Tuning an antibody Fv against a DUF2007 protein

The target was a DUF2007 domain-containing protein from Bacteroidota, with this sequence: MNNNEDIVVAKVYDDIGAATSAKEKLEEAGIKAIVDDMNVAGMTPLAGIEIRVFAHDLDATTRILEEI

The starting Fv, with its heavy chain (HC) and light chain (LC) each numbered sequentially, was: VH: EVQLVESGGGLVQPGGSLRLSCAASGYTFSSYSIHWVRQAPGKGLEWIGGINPYSGRTIFSPKFKGRFTISADTSKNTAYLQMNSLRAEDTAVYYCARQDNVYDFDYWGQGTLVTVSS VL: DIQMTQSPSSLSASVGDRVTITCRASSSSDFSLFHWYQQKPGKAPKLLIYSNRRLQSGVPSRFSGSRSGTDFTLTISSLQPEDFATYYCQQYDYERKVTTFGQGTKVEIK

Predicted structure:
């Protein structure tokens, strides 16, 4: 476990069902993921619903989510 | 410059209700969640809950669920804390704070005092 | 419920001392982050450290943070007179969607 590792945004959705399905697919692949529906960051004021993962999982997450 | 200004504090009797306001300026209000945090005299910080002002979604500490509600009016750049069934132990300074990317609170108001006393 | 316990509850130290404050969570979620705040009497808290170890803009580099499991540490490498304050840790738990503050650590200048 990386005790100082960041929890990063992997993808943003506008539909909670799509985000939940993405989370389930990531977990089937052994990647821990969180759906975050609280708005953050001034650069993306309409960011919507975020999938967050540990930074070390970002590359694998990106590949899996591009398949769907 | 980012500013948060709380208002609406005062003296209220037990069992009463009070609505606090958090007026925000200097940034795009709908792009940041606002949280309420209180501090009883001589005590530590206690998180109440927060709101995403764009979506209206809220999160709450289990301690306050049901007695307190949070709302926002984006046309006024203002978040609100509605407090009901107030008790003496609700006496505190109430802060609003802006949530940044990872639920860190990067800007705080100066607080408004609520005193619940017979 | 997550409880956050800070150690020590208070301390006295001299200017130039290295000060360490520890915050421990009662339960562990790997999907959680820790932040630190400084609060001076009569003032609102001020963010010092976010995301376990990242220094907030405008905060002196003598402040640092680290995390090991459910233990989170704030270090002031050389205490200055303006560092007299109460320090609070905060955990955000992404799974439970709750924020919890520690009870605070009061730092007094000896």
């Amino acid at each position: 476990m990386n005790n100082n590792e960041d929890i990063v945004v992997a993808k943003v959705y506008d539909d909670i069902g799509a985000a939940t399905s993405a989370k389930e697919k990531l977990e089937e692949a052994g990647i821990k993921a969180i759906v975050d529906d609280m708005n953050v960051a001034g650069m993306t004021p309409l960011a919507g619903i975020e999938i967050r993962v540990f930074a070390h999982d970002l590359d694998a997450t990106t590949r899996i989510l591009e398949e769907i | 410059e980012v500013q948060l200004v709380e208002s609406g504090g005062g003296l209220v009797q037990p069992g009463g209700s009070l609505r606090l306001s958090c007026a925000a300026s200097g940034y795009t209000f709908s792009s940041y969640s606002i949280h309420w945090v209180r501090q009883a005299p001589g005590k530590g910080l206690e998180w109440i809950g927060g709101i995403n002002p764009y979506s209206g979604r809220t999160i709450f500490s289990p301690k306050f669920k049901g007695r307190f509600t949070i709302s926002a009016d984006t046309s006024k750049n203002t978040a609100y804390l509605q407090m009901n069934s107030l008790r003496a132990e609700d006496t505190a300074v109430y802060y609003c704070a802006r949530q940044d990317n990872v639920y860190d609170f990067d800007y705080w108001g100066q607080g408004t005092l609520v005193t619940v006393s017979s | 419920d997550i409880q956050m316990t800070q150690s020590p509850s208070s301390l006295s130290a001299s200017v130039g001392d290295r000060v360490t404050i520890t915050c421990r969570a009662s339960s562990s979620s790997d999907f959680s982050l820790f932040h630190w705040y400084q609060q001076k009497p009569g003032k609102a808290p001020k963010l010092l450290i976010y995301s376990n170890r990242r220094l907030q803009s405008g905060v002196p580099s003598r402040f640092s943070g680290s995390r090991s499991g459910t233990d989170f540490t704030l270090t002031i490498s050389s205490l200055q007179p303006e560092d007299f304050a109460t320090y609070y840790c905060q955990q955000y738990d992404y799974e439970r969607k709750v924020t919890t503050f520690g009870q605070g650590t009061k730092v007094e200048i000896k």

Every structure here was computed, and every statement about binding comes from a predicted assessment of the interface, not a measurement.

The first round combined LC Arg53Tyr with LC Lys97Arg, and predicted binding was stronger. LC Arg53 had leaned on target Asn4 and hydrogen-bonded to its backbone. The tyrosine instead rested against target Asn3 and hydrogen-bonded to Asp6. LC Arg97 kept the salt bridge that lysine had made with target Asp37. Either mutation could have supplied the gain, and the pair became the template.

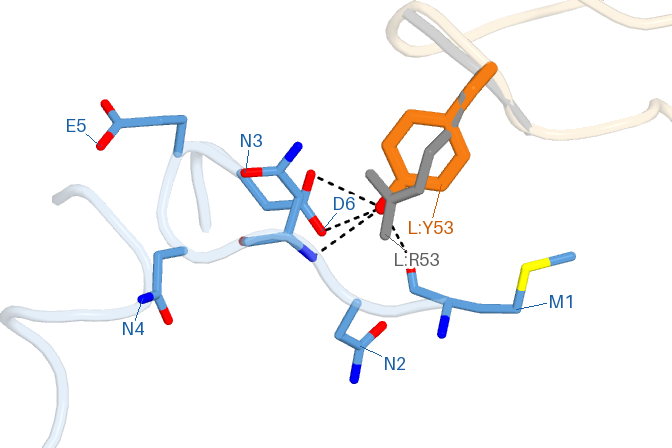
LC Arg53Tyr beside target Asn3, Asn4 and Asp6, with the old side chain gray, the new one orange and target residues blue. These views use one predicted model apiece and draw its polar contacts as dashes; some don't hold up in repeat predictions, and the text doesn't count them.

Next came HC Tyr54Asp and HC Gln99Lys, predicted to be very harmful. The tyrosine had covered target Pro45 and Leu46, and the glutamine had hydrogen-bonded to the backbone of target Met38. The mutant could not be placed reliably, so any explanation is tentative, but a charged aspartate is a poor partner for two nonpolar residues.

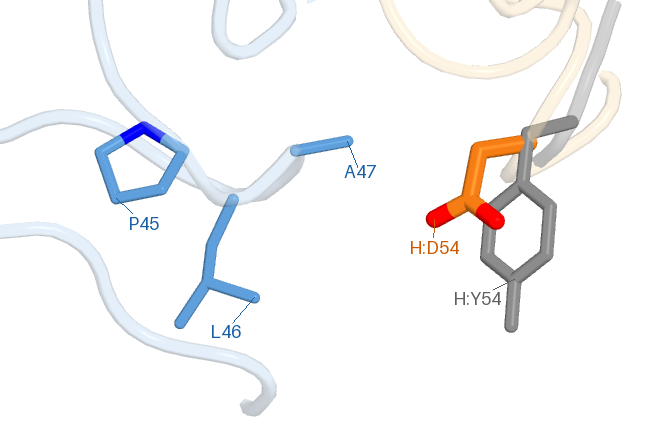
HC Tyr54Asp near target Pro45 and Leu46.

With HC Arg57Leu and LC Tyr53Lys, predicted affinity decreased. The leucine lay against target Asp37 and Met38 but could not replace arginine's salt bridge to Asp37. The lysine shifted to target Asn4, giving up the hydrogen bond to Asp6. Both sites thus lost a polar link to an aspartate.

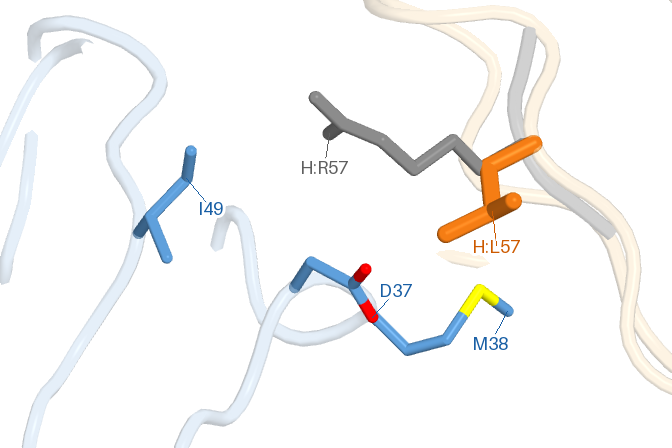
HC Arg57Leu near target Asp37 and Met38.

Round four tried HC Ser30Gly, LC Asp30Asn and LC Ser32Thr, which together were predicted to be harmless. The two serines had only grazed the target, so there was little to lose. The asparagine gave up a salt bridge to target Lys32, and LC Tyr53 lost its bond to Asp6, suggesting that neither link was indispensable. The template stayed as it was.

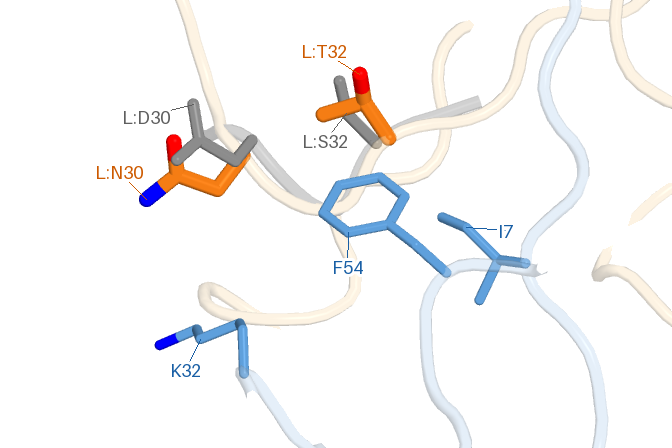
LC Asp30Asn and LC Ser32Thr near target Ile7, Lys32 and Phe54.

The design carrying LC Tyr94Phe and LC Arg97Leu was expected to be a much weaker binder. LC Tyr94 had lain across target Ile7, Ile34, Asp36 and Arg52, whereas phenylalanine, lacking the hydroxyl, retained only Ile7 and Arg52. The leucine lost the salt bridge to target Asp37 and found no lasting contact in exchange.

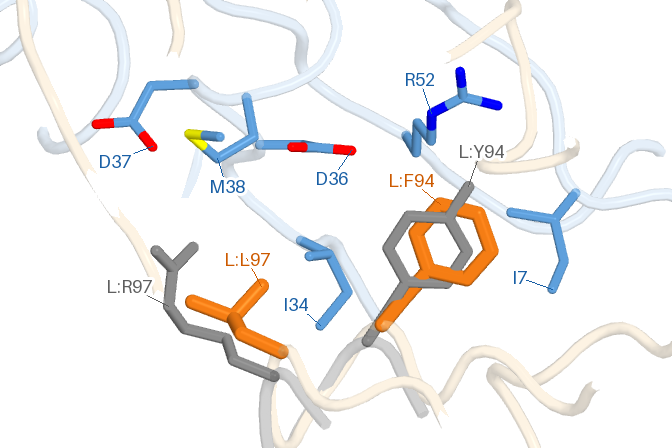
LC Tyr94Phe and LC Arg97Leu near target Ile7, Ile34, Asp37 and Arg52.

Round six brought HC Ser33Thr, HC Tyr103His and LC Arg54Lys, and predicted affinity increased. Threonine preserved serine's hydrogen bond to the target Met38 backbone, and histidine preserved tyrosine's bond to target Asp36, though both lost packing against Met38. The lysine only brushed target Asp6, where arginine had formed a salt bridge. These contacts do not explain the gain. All three mutations entered the template.

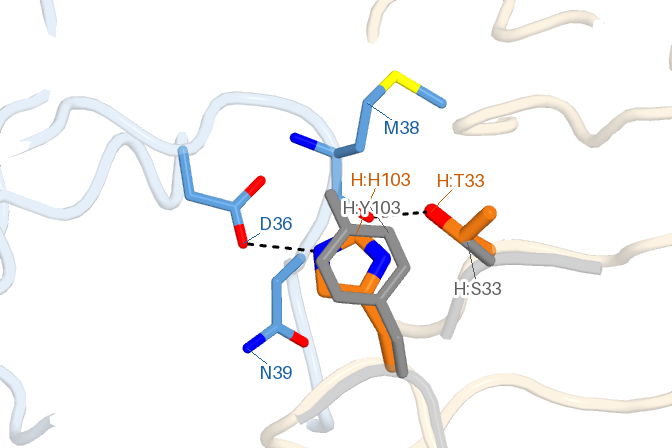
HC Tyr103His and HC Ser33Thr near target Asp36 and Met38.

For LC Ser32Asp with LC Tyr94Arg, predicted binding was far weaker, and no dependable binding arrangement emerged. Both mutations put charge near target Ile7, and the arginine also replaced a ring that had rested on target Arg52. Repulsion and lost nonpolar packing are plausible causes.

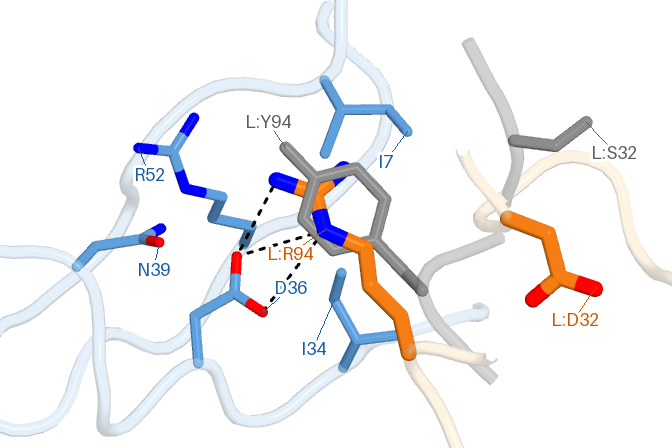
LC Tyr94Arg and LC Ser32Asp near target Ile7, Ile34 and Arg52.

LC Tyr94Arg was then paired with LC Phe31His, a combination predicted to be harmful. LC Phe31 had covered target Ile7, Lys32, Ala33, Ile34, Val53 and Phe54. With both original rings replaced, the Fv docked differently: the histidine skimmed target Asp14, Asp15 and Ile16, while the arginine formed a salt bridge with Asp37. The two rings may therefore have helped set the orientation.

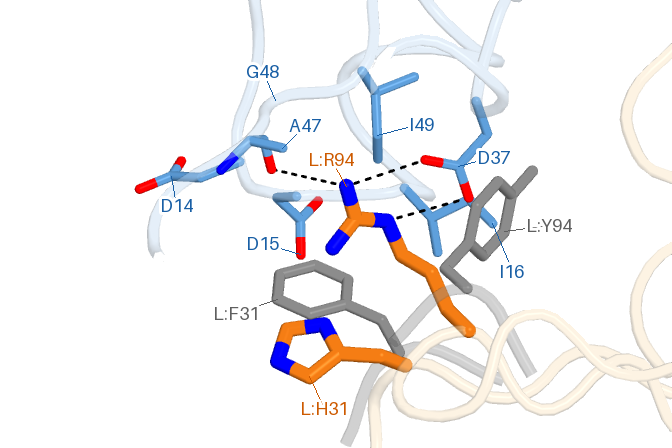
LC Tyr94Arg and LC Phe31His near target Asp14, Ile16 and Asp37, with the old binder overlaid on the new pose.

In round nine, LC Tyr53Lys and LC Tyr94Gln lowered predicted affinity sharply. The lysine again failed to hydrogen-bond to target Asp6, and the glutamine kept only Ile34 from tyrosine's footprint. HC Asn101 and HC His103 also lost their bonds to target Arg52 and Asp36, hinting that LC Tyr94 supported the neighboring heavy-chain loop.

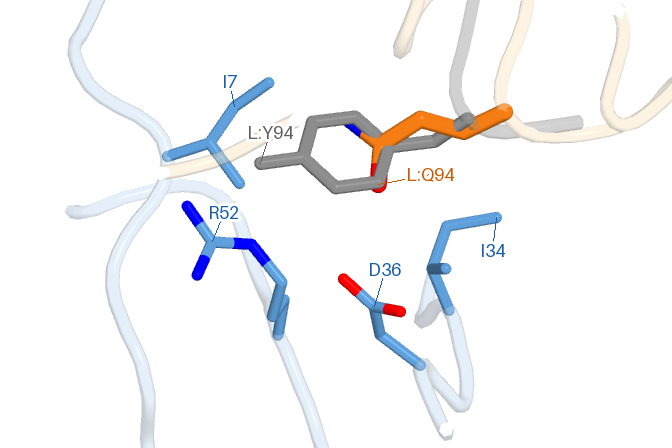
LC Tyr94Gln near target Ile7, Ile34, Asp36 and Arg52.

LC Phe31Leu together with LC Tyr53Glu was expected to give a far weaker binder. Leucine reached most of phenylalanine's patch but missed target Val53. Glutamate left target Asp6 for Asn4, as might happen between like charges. Poorer filling and repulsion could both have contributed.

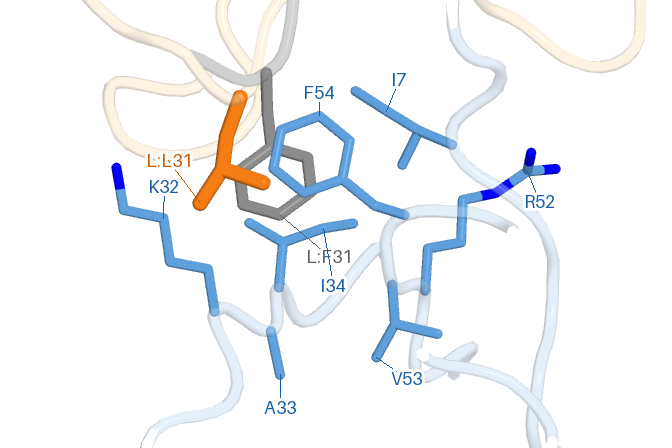
LC Phe31Leu near target Ile7, Ile34, Val53 and Phe54.

Round eleven introduced HC Thr33Trp and HC Asn101Tyr, and predicted binding was weaker. Tryptophan kept the bond to the target Met38 backbone and added packing there, but HC Asn52 lost its hold on target Asp37 and Met38. The backbone at HC 101 still bonded to target Arg52, though no longer to Asn39. The large rings may have crowded this loop of the target.

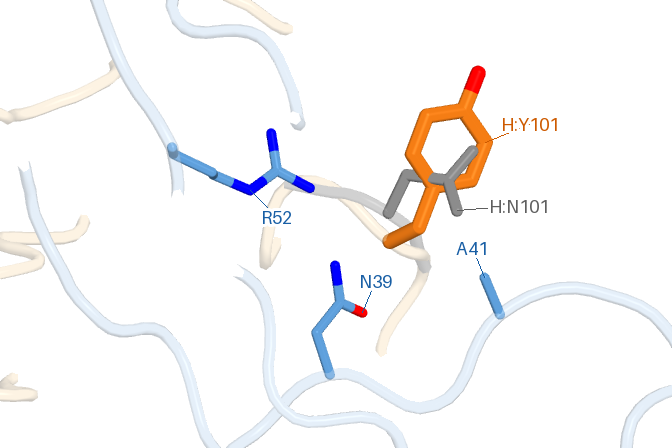
HC Asn101Tyr near target Asn39 and Arg52.

HC Asn52Ile and HC Asn101Asp followed, and were predicted to be helpful. Isoleucine gave up a hydrogen bond to the target Asp37 backbone but kept the packing on Met38 and Val40, which suit a nonpolar side chain. Aspartate retained the backbone bonds to target Asn39 and Arg52 and added a salt bridge to Arg52, despite the nearby Glu50. Meanwhile, HC Arg57 traded its salt bridge for a bond to the target Asp37 backbone, and HC Gln99 gained a bond to target Asn39. This design became the template.

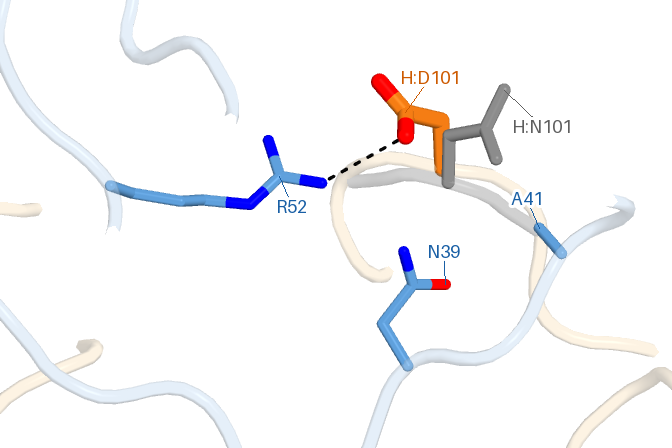
HC Asn101Asp near target Asn39 and Arg52.

When HC Ile52Asn was combined with HC Gln99Ile and HC Asp101Thr, predicted affinity decreased. Asparagine recovered its bond to the target Asp37 backbone but lost Val40. Isoleucine could not make glutamine's hydrogen bonds to target Met38 and Asn39, and threonine dropped the salt bridge to target Arg52. The cost could not be assigned to any one mutation.

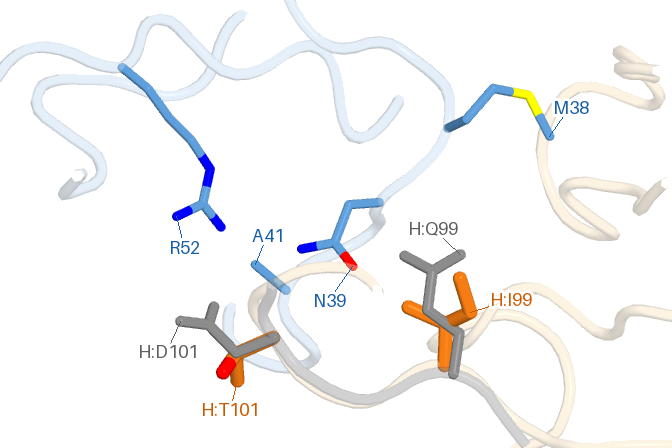
HC Asp101Thr and HC Gln99Ile near target Met38, Asn39 and Arg52.

Round fourteen, HC Thr58Leu with LC Tyr92Phe, left predicted binding essentially unchanged. HC 58 only grazed target Met38 with either side chain, and LC 92 never made a stable contact, which probably explains the tolerance. Neither mutation was kept.

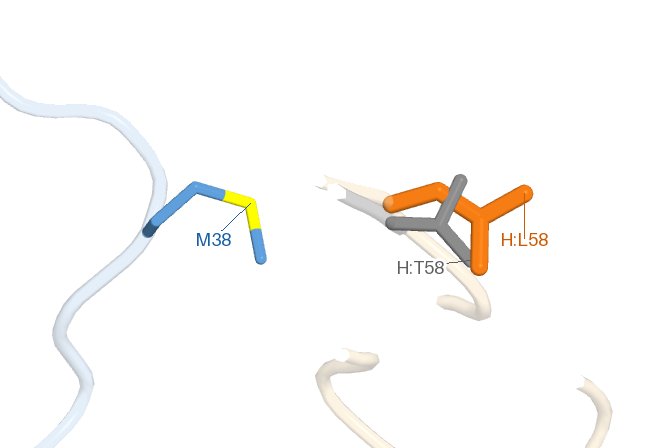
HC Thr58Leu near target Met38.

The trio HC Ile52Leu, LC Phe31Leu and LC Ser32Thr was predicted to be very harmful. HC Leu52 kept target Met38 and Val40, and LC Thr32 lost only a glancing touch on target Ile7. LC Leu31 again missed target Val53, while LC Tyr94 slipped off target Arg52. The missing phenylalanine was the likeliest cause, though it was not tested alone.

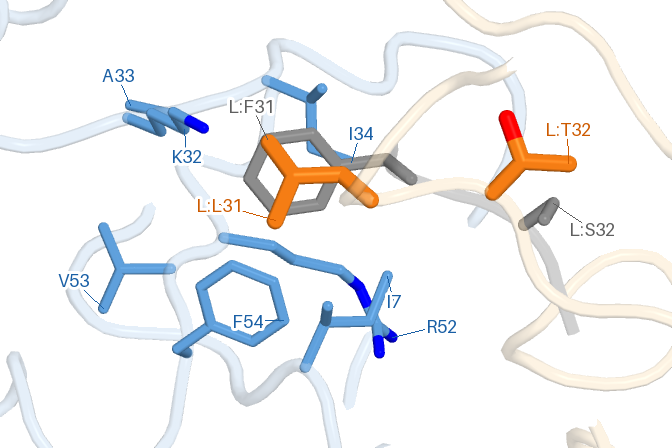
LC Phe31Leu and LC Ser32Thr near target Ile7, Ile34 and Val53.

With HC Ile51Asn, HC Asp100Glu and LC Phe31Tyr, predicted binding was much weaker. Both HC positions stayed at the fringe of the interface. The tyrosine lost target Ala33 but hydrogen-bonded to the backbones of target Lys32 and Phe54, while HC Gln99 lost its bond to target Asn39. The contacts hardly account for so large a drop; a polar residue in place of HC Ile51 might have disturbed the antibody's own packing.

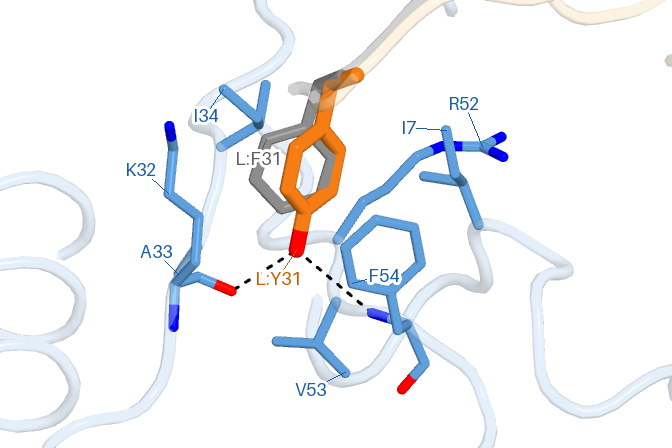
LC Phe31Tyr near target Lys32, Ala33 and Phe54.

LC Phe31Trp with LC Tyr94Leu was also expected to be a much weaker binder. Tryptophan covered the same patch as phenylalanine, but leucine did not reach target Arg52. HC Gln99, HC Asp101 and HC His103 lost hydrogen bonds to target Asn39, Arg52 and Asp36, respectively. This echoed round nine, where LC Tyr94 had also been replaced.

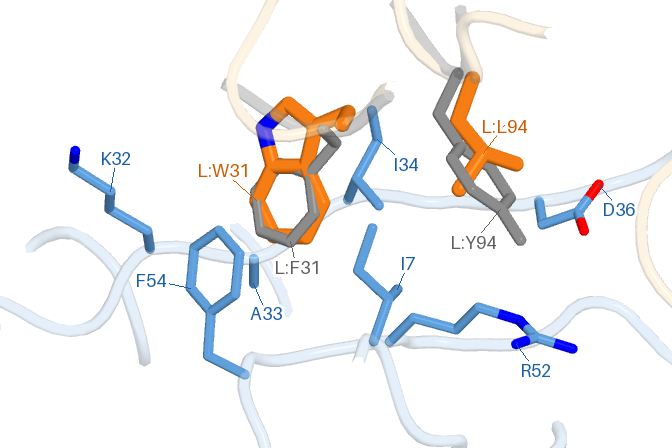
LC Phe31Trp and LC Tyr94Leu near target Ile7, Ile34, Arg52 and Phe54.

In round eighteen, HC Ser31His and HC Asp101Asn were predicted to be harmless. Where serine had barely reached the target, histidine packed against Leu46 and made a backbone-to-backbone bond with Ala41. Asparagine kept the backbone bonds at HC 101, losing both the attraction to target Arg52 and the repulsion from Glu50. Either the charge mattered little overall or the histidine compensated. The template was retained.

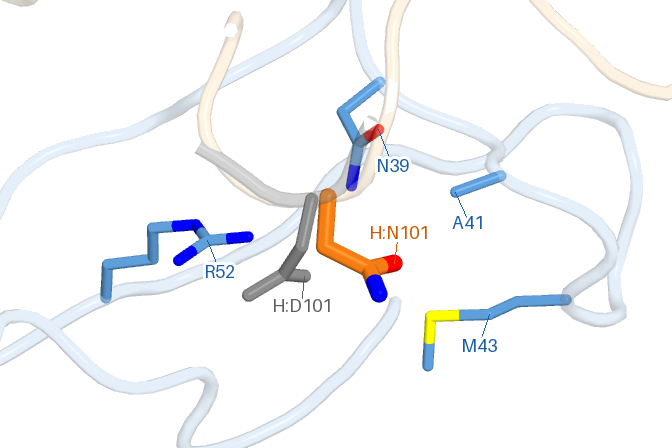
HC Asp101Asn near target Asn39 and Arg52.

The best design was therefore the template from round twelve, with a confidently modelled interface and much stronger predicted binding than the start. It carried HC Ser33Thr, Asn52Ile, Asn101Asp and Tyr103His, along with LC Arg53Tyr, Arg54Lys and Lys97Arg.

Its sequence was: VH: EVQLVESGGGLVQPGGSLRLSCAASGYTFSSYTIHWVRQAPGKGLEWIGGIIPYSGRTIFSPKFKGRFTISADTSKNTAYLQMNSLRAEDTAVYYCARQDDVHDFDYWGQGTLVTVSS VL: DIQMTQSPSSLSASVGDRVTITCRASSSSDFSLFHWYQQKPGKAPKLLIYSNYKLQSGVPSRFSGSRSGTDFTLTISSLQPEDFATYYCQQYDYERRVTTFGQGTKVEIK

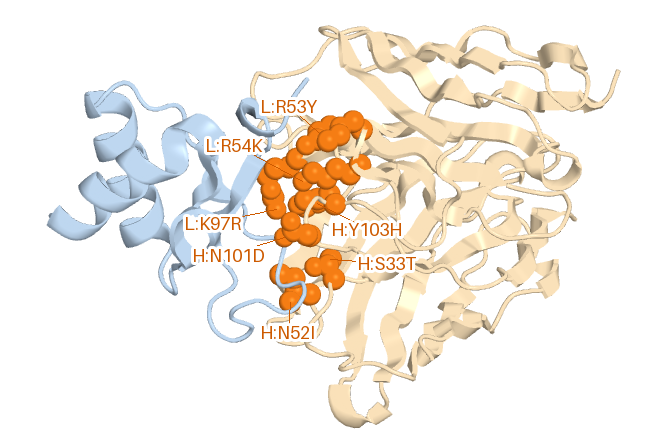
The final complex, with the target pale blue, the binder pale orange and side chains that differ from the start as orange spheres.

Bearing in mind that mutations always came in groups, the predictions favored two aromatic anchors on the target's strands: LC Phe31 over Ile7, Ile34, Val53 and Phe54, and LC Tyr94 over Ile7, Ile34, Asp36 and Arg52. Every design that replaced either had weaker predicted binding, even with another ring. On the target's loops, they favored nonpolar cover, with HC Ile52 on Met38 and Val40 and HC Tyr54 on Pro45 and Leu46.

Around that packing, they favored polar partners: LC Tyr53 and LC Lys54 for target Asp6, HC His103 for Asp36, LC Arg97 and HC Arg57 for Asp37, and HC Thr33 and HC Gln99 for the Met38 backbone. A small polar residue at HC 101, aspartate or possibly asparagine, suited target Asn39 and Arg52. The predictions argued against charges on the nonpolar patches, lysine or glutamate at LC 53, leucine in place of the arginines facing target Asp37, and bulky rings at HC 33 and 101 together.